Designing a small protein binder for bacterial thioredoxin

The target is bacterial thioredoxin: MHAEEAHMNPSIHLVCPHCDAVNRLPAERMAEHPACGQCHRPLFIGEPLALDGARFERHLTRNDLPVLIDFWAPWCGPCRMMAPAFAAAAAQLEPQLRLAKVNTEAEPALAQRFGIRSVPTIALFQGGREVTRQAGAMNTEQLVRWVRGQLGR

The starting minibinder is: EKKRFEELAKFFLEHPKEFVEEFKKAMKKFGLHTGLFGEFFEAVKNGKLDPYQKKQFLSLIENFFKFHPKVFKEYYKELKKKINQ

This is the structural model for those sequences.
Amino acid sequence: MHAEEAHMNPSIHLVCPHCDAVNRLPAERMAEHPACGQCHRPLFIGEPLALDGARFERHLTRNDLPVLIDFWAPWCGPCRMMAPAFAAAAAQLEPQLRLAKVNTEAEPALAQRFGIRSVPTIALFQGGREVTRQAGAMNTEQLVRWVRGQLGR
Amino acid sequence: EKKRFEELAKFFLEHPKEFVEEFKKAMKKFGLHTGLFGEFFEAVKNGKLDPYQKKQFLSLIENFFKFHPKVFKEYYKELKKKINQ
Repeated sequence: MHAEEAHMNPSIHLVCPHCDAVNRLPAERMAEHPACGQCHRPLFIGEPLALDGARFERHLTRNDLPVLIDFWAPWCGPCRMMAPAFAAAAAQLEPQLRLAKVNTEAEPALAQRFGIRSVPTIALFQGGREVTRQAGAMNTEQLVRWVRGQLGR
Repeated sequence: EKKRFEELAKFFLEHPKEFVEEFKKAMKKFGLHTGLFGEFFEAVKNGKLDPYQKKQFLSLIENFFKFHPKVFKEYYKELKKKINQ
């Protein structure tokens, strides 16, 4: 049995944005507005998920989707100006990605762990590993184009 | 408070490297990590800030000091000692 004949509809794992339960569902069911098997709330909320240190690792490593993270600070004017664009990008990119945000003032250990040298910094993770990052604010069109380019579409 | 920040801004424009060194000292005194300003510090060290970038950084620093008023008070106090010498 060789992987070249693998099924076109594999299962994926998703972490619920509401209760953090790990859900398994067929990949083709992603566009059908799937609900969490534990709490029955939607697995895709059309907006970025705020992550703290307690929730971060599970959402980073137990999602099979790419995770796009906005590292921001409340004193950062460009961060505040970008927030609506990042939210609009979530509405366009779900269910292909999970979009999340980390407040670097509330989570200095996460900022240090990932070597954040300026805010905002947008980082793309896949399989728990950072694929790429971009420093500086982007509008919605720039964000969507950049992410799709990094993922090959 | 705005007048105090205007004095800091003038000092930055005239002495950017000294501004950064005193800023790092103030952050360290309050246990704050300077990592989030790493690109700013590097740009100052290398002399690569144009006037637009300087204004962007001053705006960022002003908002940071509003968020951290104890750091601002300490930094301004130390700056005034340096200016008066």

All structures here are computed, and every change in binding is a prediction, not a measurement.

The first variant is p.Arg4Lys/p.Glu39Asp/p.Phe67Arg/p.Leu79Ile. In the binder, Glu39 hydrogen-bonds to the target's Arg117 and Ser118, Phe67 rests against the target's Pro74, Trp75 and Glu105, and Arg4 and Leu79 make no lasting contact. Is this variant predicted to bind worse than the starting design? Yes, far worse. No reliable complex emerges. A charged arginine replacing a ring on a largely nonpolar patch is a plausible cause, though the edits cannot be separated. The start remains the working design, the best so far.

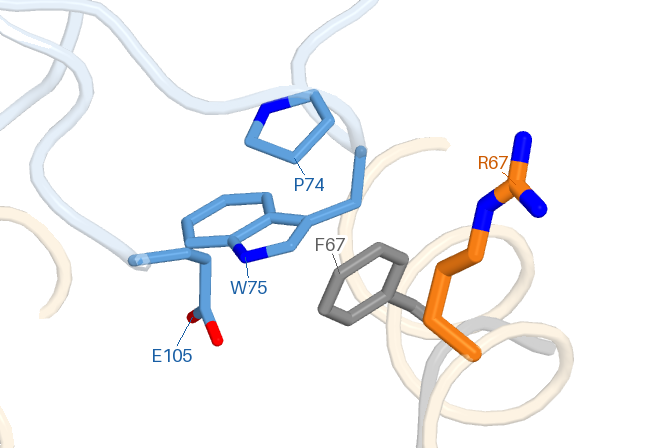
The p.Phe67Arg edit laid onto the earlier pose near target Pro74, Trp75 and Glu105, with the old side chain gray, the new one orange and target residues blue. Only one of the repeated predictions is pictured each time, with dashes for its possible hydrogen bonds; the description keeps to bonds found in a majority of the models.

Next, p.Phe37Ile/p.Asn63Met changes residues in binder helices 3 and 4 that both lean on the target's Trp75. Would it make the binder better? Probably not; the prediction is much worse, with no dependable placement. Both newcomers are hydrophobic, so this tryptophan may need a particular shape around it as well as nonpolar surface.

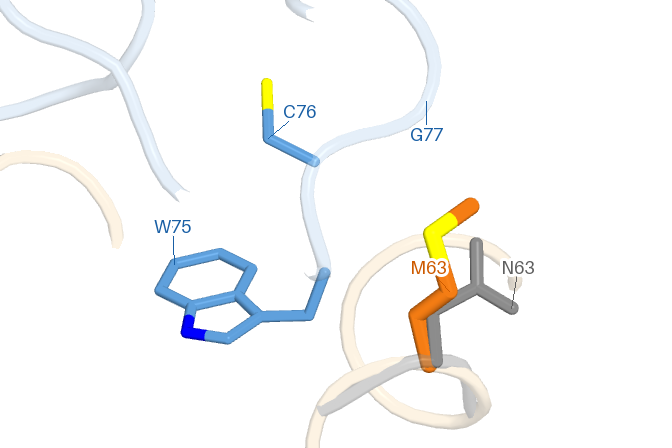
The p.Asn63Met edit on the earlier pose, beside target Trp75, Cys76 and Gly77.

The variant p.Phe37Tyr/p.Glu39Asp/p.Glu42Gln/p.Asn63Asp alters the same neighbors of target Trp75, along with binder Glu39 and Glu42, which forms a salt bridge with target Arg117. Where does it stand against the working design in predicted binding? Far behind. Its position on the target is uncertain. Neutral glutamine cannot keep the salt bridge, and the added hydroxyl and charge may suit Trp75 poorly.

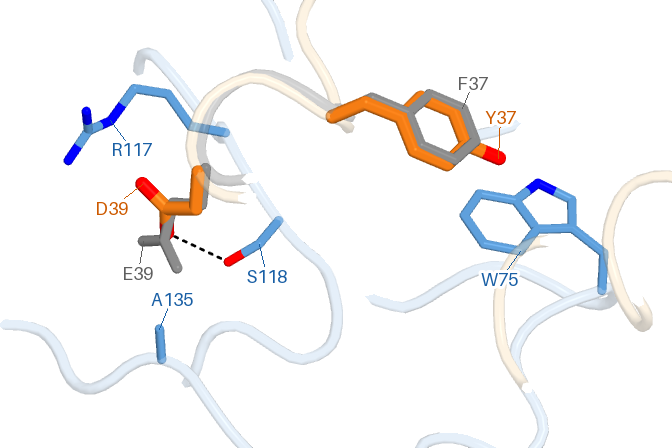
The p.Glu39Asp and p.Phe37Tyr edits with target Trp75, Arg117 and Ser118.

In p.Leu36Met/p.Phe67Tyr, the binder's Phe67 changes along with Leu36, which nestles against target Trp75, Thr104 and Ile116 and makes a backbone hydrogen bond with Ser118. True or false: predicted binding changes very little. True. Met36 touches target Trp75, Thr104 and Val119 but lacks the backbone bond, while Tyr67 keeps the phenylalanine's partners. Preserving a nonpolar chain and an aromatic ring seems to be enough. The working design stays as it is.

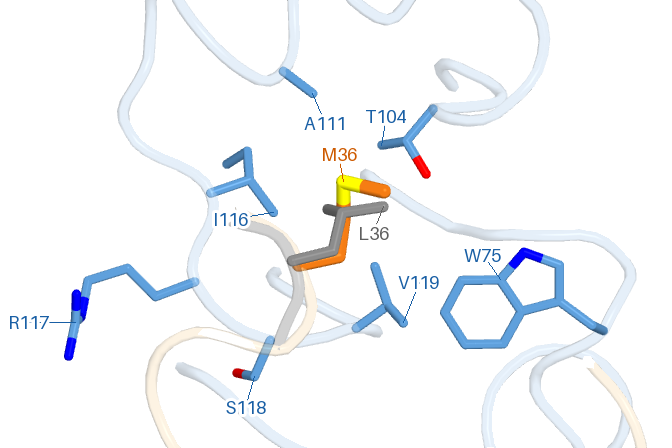
The p.Leu36Met edit among target Trp75, Thr104, Ile116 and Val119.

Now take p.His33Ser/p.Gly38Gln/p.Glu39Asp/p.Phe67Met. Besides Glu39 and Phe67, it replaces binder His33, a loop residue hydrogen-bonded to target Gln112, and Gly38, whose backbone bonds to target Arg117. Is it expected to bind worse? Yes, worse. Gln38 lies along that arginine and Asp39 adds a salt bridge to it. However, Ser33 loses target Gln112, Met67 loses target Glu105, and Leu36 loses its backbone bond. The losses apparently outweigh the gains.

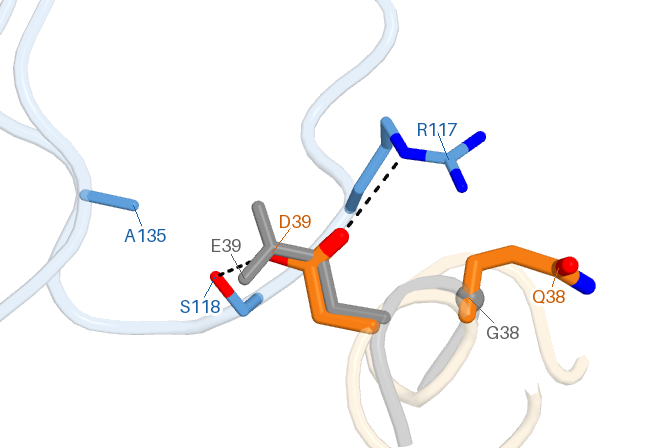
The p.Glu39Asp and p.Gly38Gln edits beside target Arg117 and Ser118.

The variant p.Phe37His/p.Gly38Ser/p.Glu42Met/p.Asn63Asp replaces binder Phe37 and Asn63 at target Trp75, and Gly38 and Glu42 at target Arg117. Would it improve the binder? Probably not; it looks far worse in the prediction, which finds no convincing complex. The tryptophan's surroundings become more polar while the arginine loses an acidic partner, and either could be costly.

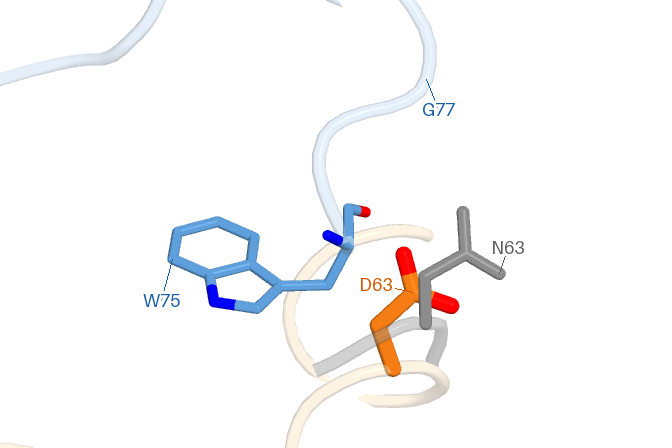
The p.Asn63Asp edit on the earlier pose, near target Trp75 and Gly77.

With p.Phe37Asp/p.Phe67Asn, both binder phenylalanines named in the edits give up rings that touch target Trp75. Where does the prediction place this variant? Far behind the working design, without a trustworthy binding position. Small polar side chains probably cover the broad tryptophan ring poorly, and burying an aspartate means stripping water from a charge.

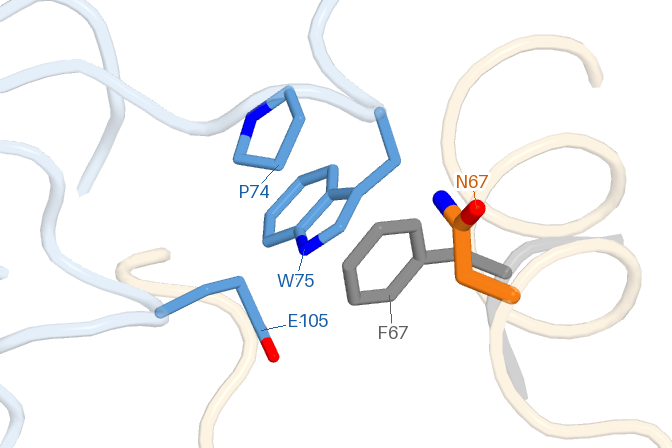
The p.Phe67Asn edit on the earlier pose, with target Pro74, Trp75 and Glu105.

Consider p.Gly35Gln/p.Glu42Phe/p.Phe67Asn/p.His68Trp. Binder Gly35 only grazes target Ile116 and Arg117, Glu42 pairs with that arginine, Phe67 covers the Trp75 patch, and His68 hydrogen-bonds to target Glu105. True or false: modelled binding hardly changes. False; it deteriorates sharply. No clear arrangement is found, so blame is hard to assign, but removing both a salt-bridging acid and the ring at 67 could explain it.

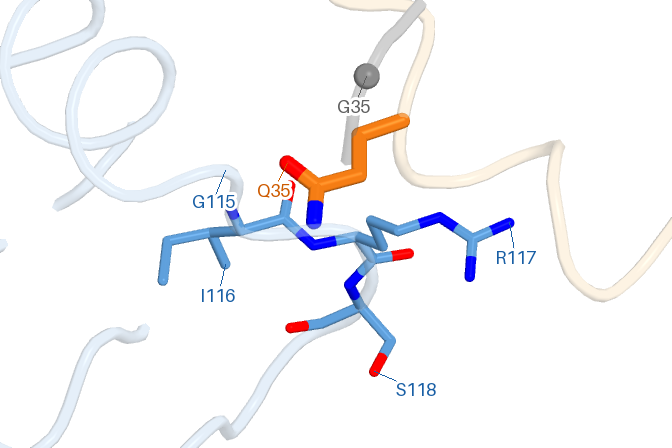
The p.Gly35Gln edit on the earlier pose, alongside target Gly115 to Ser118.

The pair p.Asn63Ile/p.Phe67Val changes binder residues a turn apart on helix 4, both touching target Trp75. Is binding predicted to get worse? Yes, much worse, and the binder finds no definite seat. Both replacements branch close to the backbone, which helices tend to disfavor, and valine has far less reach than phenylalanine.

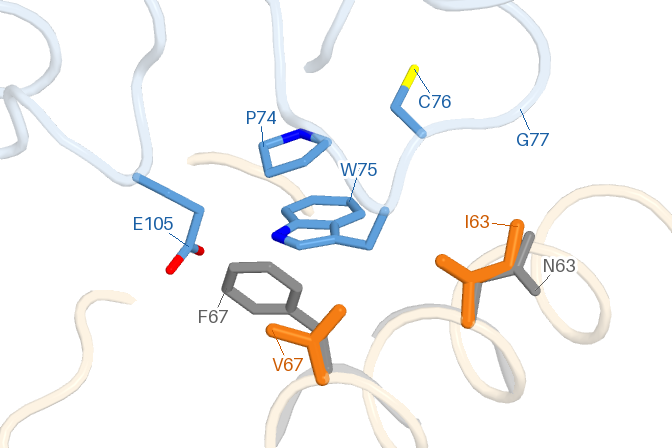
The p.Phe67Val and p.Asn63Ile edits on the earlier pose, near target Pro74, Trp75 and Glu105.

All of p.Leu36Tyr/p.Phe37His/p.Glu39Val/p.Glu42Ile falls in binder helix 3, where Leu36 and Phe37 meet target Trp75 and the glutamates meet target Arg117. Would this make a better binder? Probably not; predicted binding is far poorer, with no credible complex. The arginine loses its acidic neighbors, and tyrosine may crowd the leucine's space.

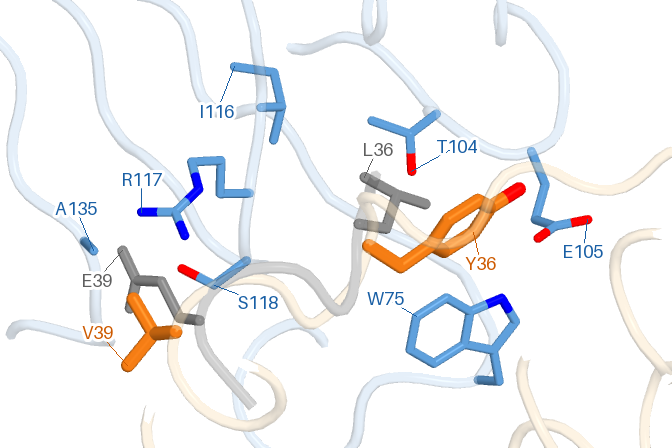
The p.Leu36Tyr and p.Glu39Val edits on the earlier pose, with target Trp75, Thr104, Arg117 and Ser118.

The variant p.His33Asn/p.Glu39Asp changes the binder's contact with target Gln112 and shortens the acid beside target Arg117 and Ser118. Where does it stand in predicted binding? Ahead of the working design. Asp39 keeps the glutamate's contacts and adds a salt bridge with the arginine, although Asn33 only brushes target Gln112 and Leu36 slips off target Trp75. The shorter acid probably positions its charge better, but it is not tested alone. Both edits enter the working design.

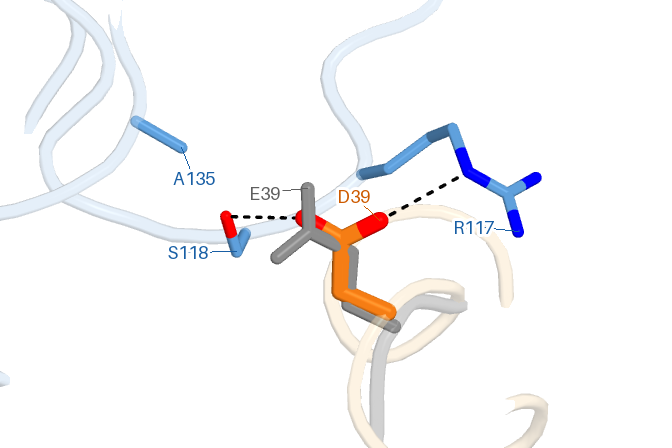
The p.Glu39Asp edit with target Arg117, Ser118 and Ala135.

On this new background comes p.Leu36Pro/p.Gly38Gln. Binder Leu36 now touches target Thr104 and Ile116 and bonds to the Ser118 backbone, while Gly38 bonds to target Arg117. True or false: the computed binding stays much the same. True. Pro36 trades the leucine's contacts for target Trp75 and Val119, and Gln38 lies against the arginine while keeping a backbone bond. Proline is often tolerated near the start of a helix, which may help here. Neither edit is kept.

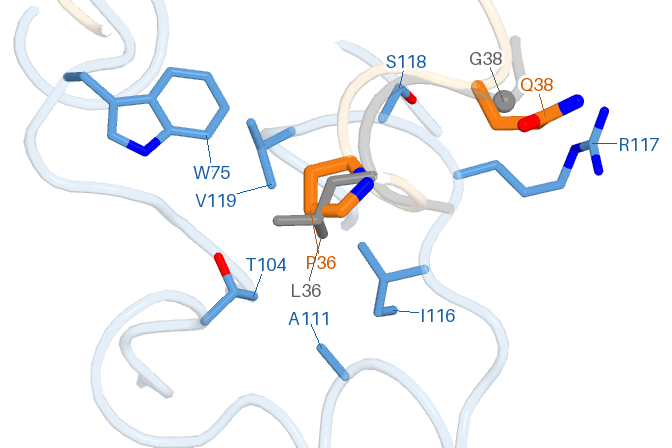
The p.Leu36Pro and p.Gly38Gln edits near target Trp75, Arg117 and Val119.

Next is p.Asn33Glu/p.Leu36Val/p.Asn63Asp/p.Phe67Leu. Binder Asn33 skims target Gln112, Leu36 sits by target Thr104 and Ile116, and Asn63 and Phe67 flank target Trp75. Is the variant predicted to bind worse? Yes, by a wide margin. Glu33 meets target Pro108, and Val36 adds target Trp75 and Val119. Asp63 leaves the tryptophan for a salt bridge with target Arg80, and Leu67 misses target Glu105. The new contacts seem unable to replace helix 4's original fit.

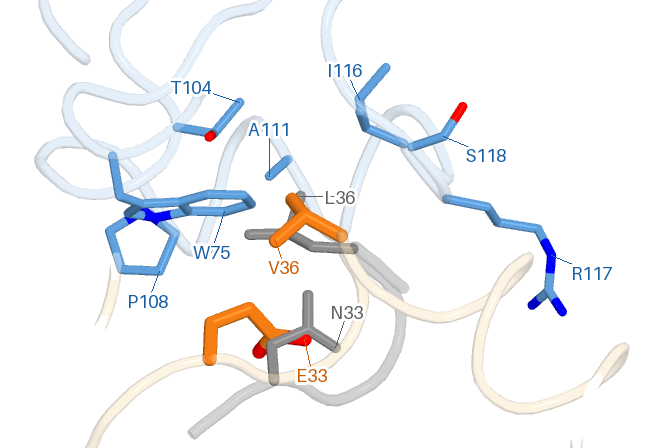
The p.Leu36Val and p.Asn33Glu edits with target Trp75, Thr104, Pro108 and Ile116.

The variant p.Leu32Arg/p.Gly35Gln/p.Gly38Gln/p.Phe40Arg replaces binder Leu32 and Phe40, which have no stable target contact, Gly35, which skims target Ile116 and Arg117, and Gly38, bonded to that arginine. Would it make the binder better? Probably, yes: predicted binding improves. Arg32 forms a salt bridge with target Glu105. Gln35 hydrogen-bonds to the backbone of target Ala111 and Ile116 and rests on Gly115 and Ile116. Gln38 lines target Arg117, and Arg40 bonds to the backbone of target Val119. Leu36 regains target Trp75 but loses its backbone bond. Long polar side chains appear to extend the interface from underused positions, though none can take sole credit. All four edits are carried forward.

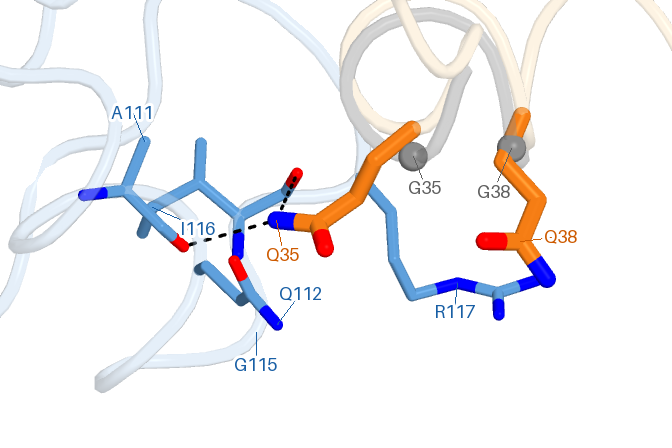
The p.Gly35Gln and p.Gly38Gln edits beside target Ala111, Gly115, Ile116 and Arg117.

In p.Asp39Lys/p.His68Arg, the binder's Asp39, paired with target Arg117, and His68, bonded to target Glu105, both become positively charged. Where does predicted binding stand? Far behind the working design, with no secure placement. Lysine would face a like charge where there was a salt bridge, making repulsion a likely reason, though Arg68 may contribute.

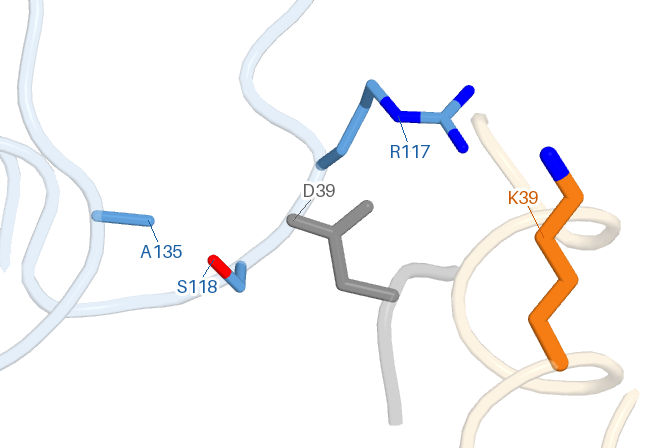
The p.Asp39Lys edit on the earlier pose, near target Arg117 and Ser118.

The variant p.Leu36Ala/p.Glu42Asp/p.Phe64Trp/p.Phe67Val changes binder Leu36, Phe64 and Phe67, all touching target Trp75, and Glu42, paired with target Arg117. True or false: it makes little difference to expected binding. False; binding falls steeply in the prediction. Asp42 keeps the salt bridge and Trp64 still meets the tryptophan, but Val67 hardly reaches it. Ala36 touches target Trp75 and Val119 while losing Thr104 and Ile116. Binder Gln35 also leaves target Gly115, and Asp39 loses its bond to target Ser118. The smaller side chains probably leave the interface underfilled.

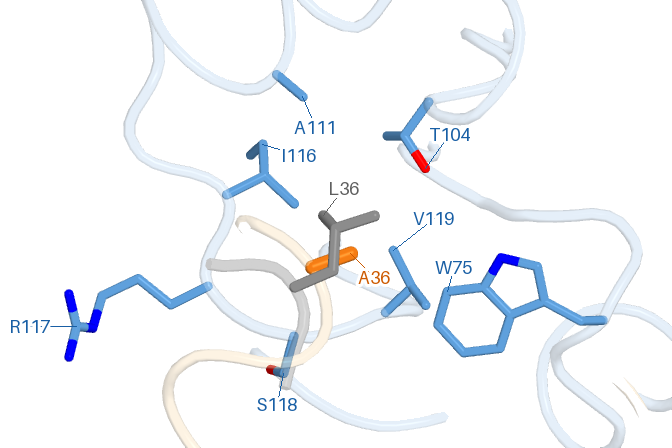
The p.Leu36Ala edit among target Trp75, Thr104, Ile116 and Val119.

Now consider p.Gln35Ala/p.Leu36Asn/p.Phe37Arg/p.Asp39Tyr. Binder Gln35 bonds to the target's backbone, Leu36 and Phe37 cover target Trp75, and Asp39 pairs with target Arg117. Is it predicted to bind worse? Yes, far worse; no well-defined complex forms. Nonpolar residues turn polar while hydrogen-bonding and charged ones are removed, probably mismatching both parts of the site.

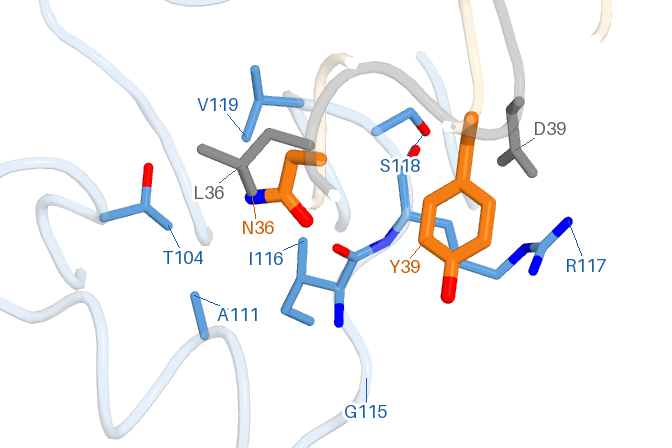
The p.Leu36Asn and p.Asp39Tyr edits on the earlier pose, near target Thr104, Ile116, Arg117 and Ser118.

The pair p.Lys2Glu/p.Leu60Asp changes binder Lys2, which has no lasting target contact, and Leu60, which lies against target Trp75 and Cys76. Would it improve the binder? Probably not; the prediction is worse. Glu2 stays out of the interface. Asp60 still touches the tryptophan and bonds to the backbone of target Gly77, but loses Cys76, and binder Arg40 loses its bond to target Val119. A charge probably suits this nonpolar spot less well than leucine does.

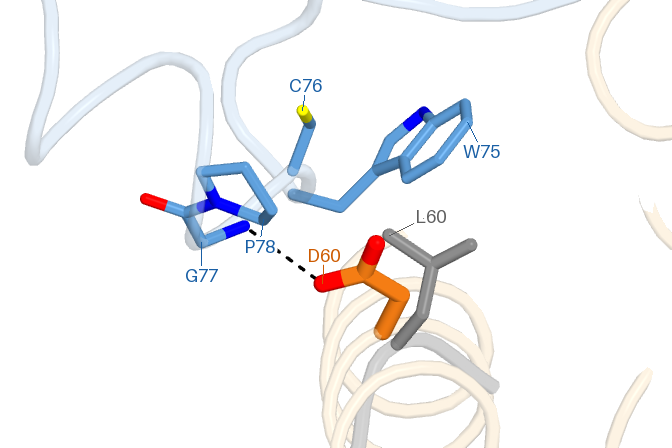
The p.Leu60Asp edit beside target Trp75, Cys76, Gly77 and Pro78.

The best design overall is p.Leu32Arg/p.His33Asn/p.Gly35Gln/p.Gly38Gln/p.Glu39Asp/p.Phe40Arg, predicted to bind better than the start and with a confidently modelled interface: EKKRFEELAKFFLEHPKEFVEEFKKAMKKFGRNTQLFQDRFEAVKNGKLDPYQKKQFLSLIENFFKFHPKVFKEYYKELKKKINQ

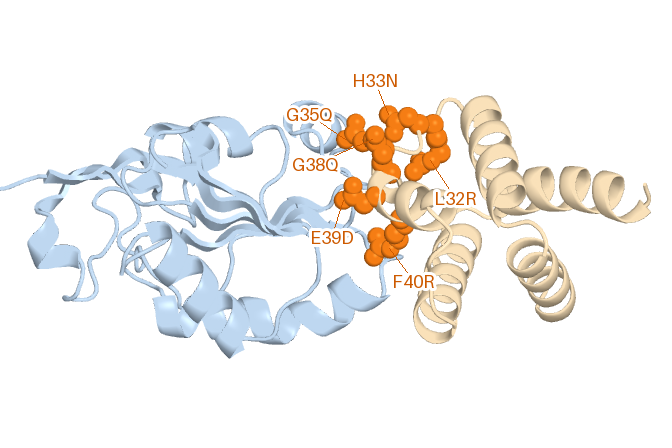
The final complex, with the target pale blue, the binder pale orange and side chains that differ from the start as orange spheres.

The predictions favor a close, mostly nonpolar fit around the target's Trp75, supplied by binder Leu36, Phe37, Leu60, Asn63, Phe64 and Phe67. Position 67 appears to need an aromatic ring, either phenylalanine or tyrosine, while 36 tolerates methionine or proline. Every variant replacing Phe37 or Asn63 fares far worse, although always with other edits present.

At the target's Arg117 and Ser118, the predictions favor backbone hydrogen bonds from binder positions 38 and 39, with acids at 39 and 42, best seen as Asp39 and Glu42. Around the rim, they favor binder Arg32, Gln35, Gln38 and Arg40 as a group, reaching target Glu105, Arg117 and exposed backbone, while binder His68 keeps its bond to Glu105. They argue against charges beside the target's Trp75, small side chains in place of the binder's rings, and removing or reversing the negative charge that faces the target's Arg117.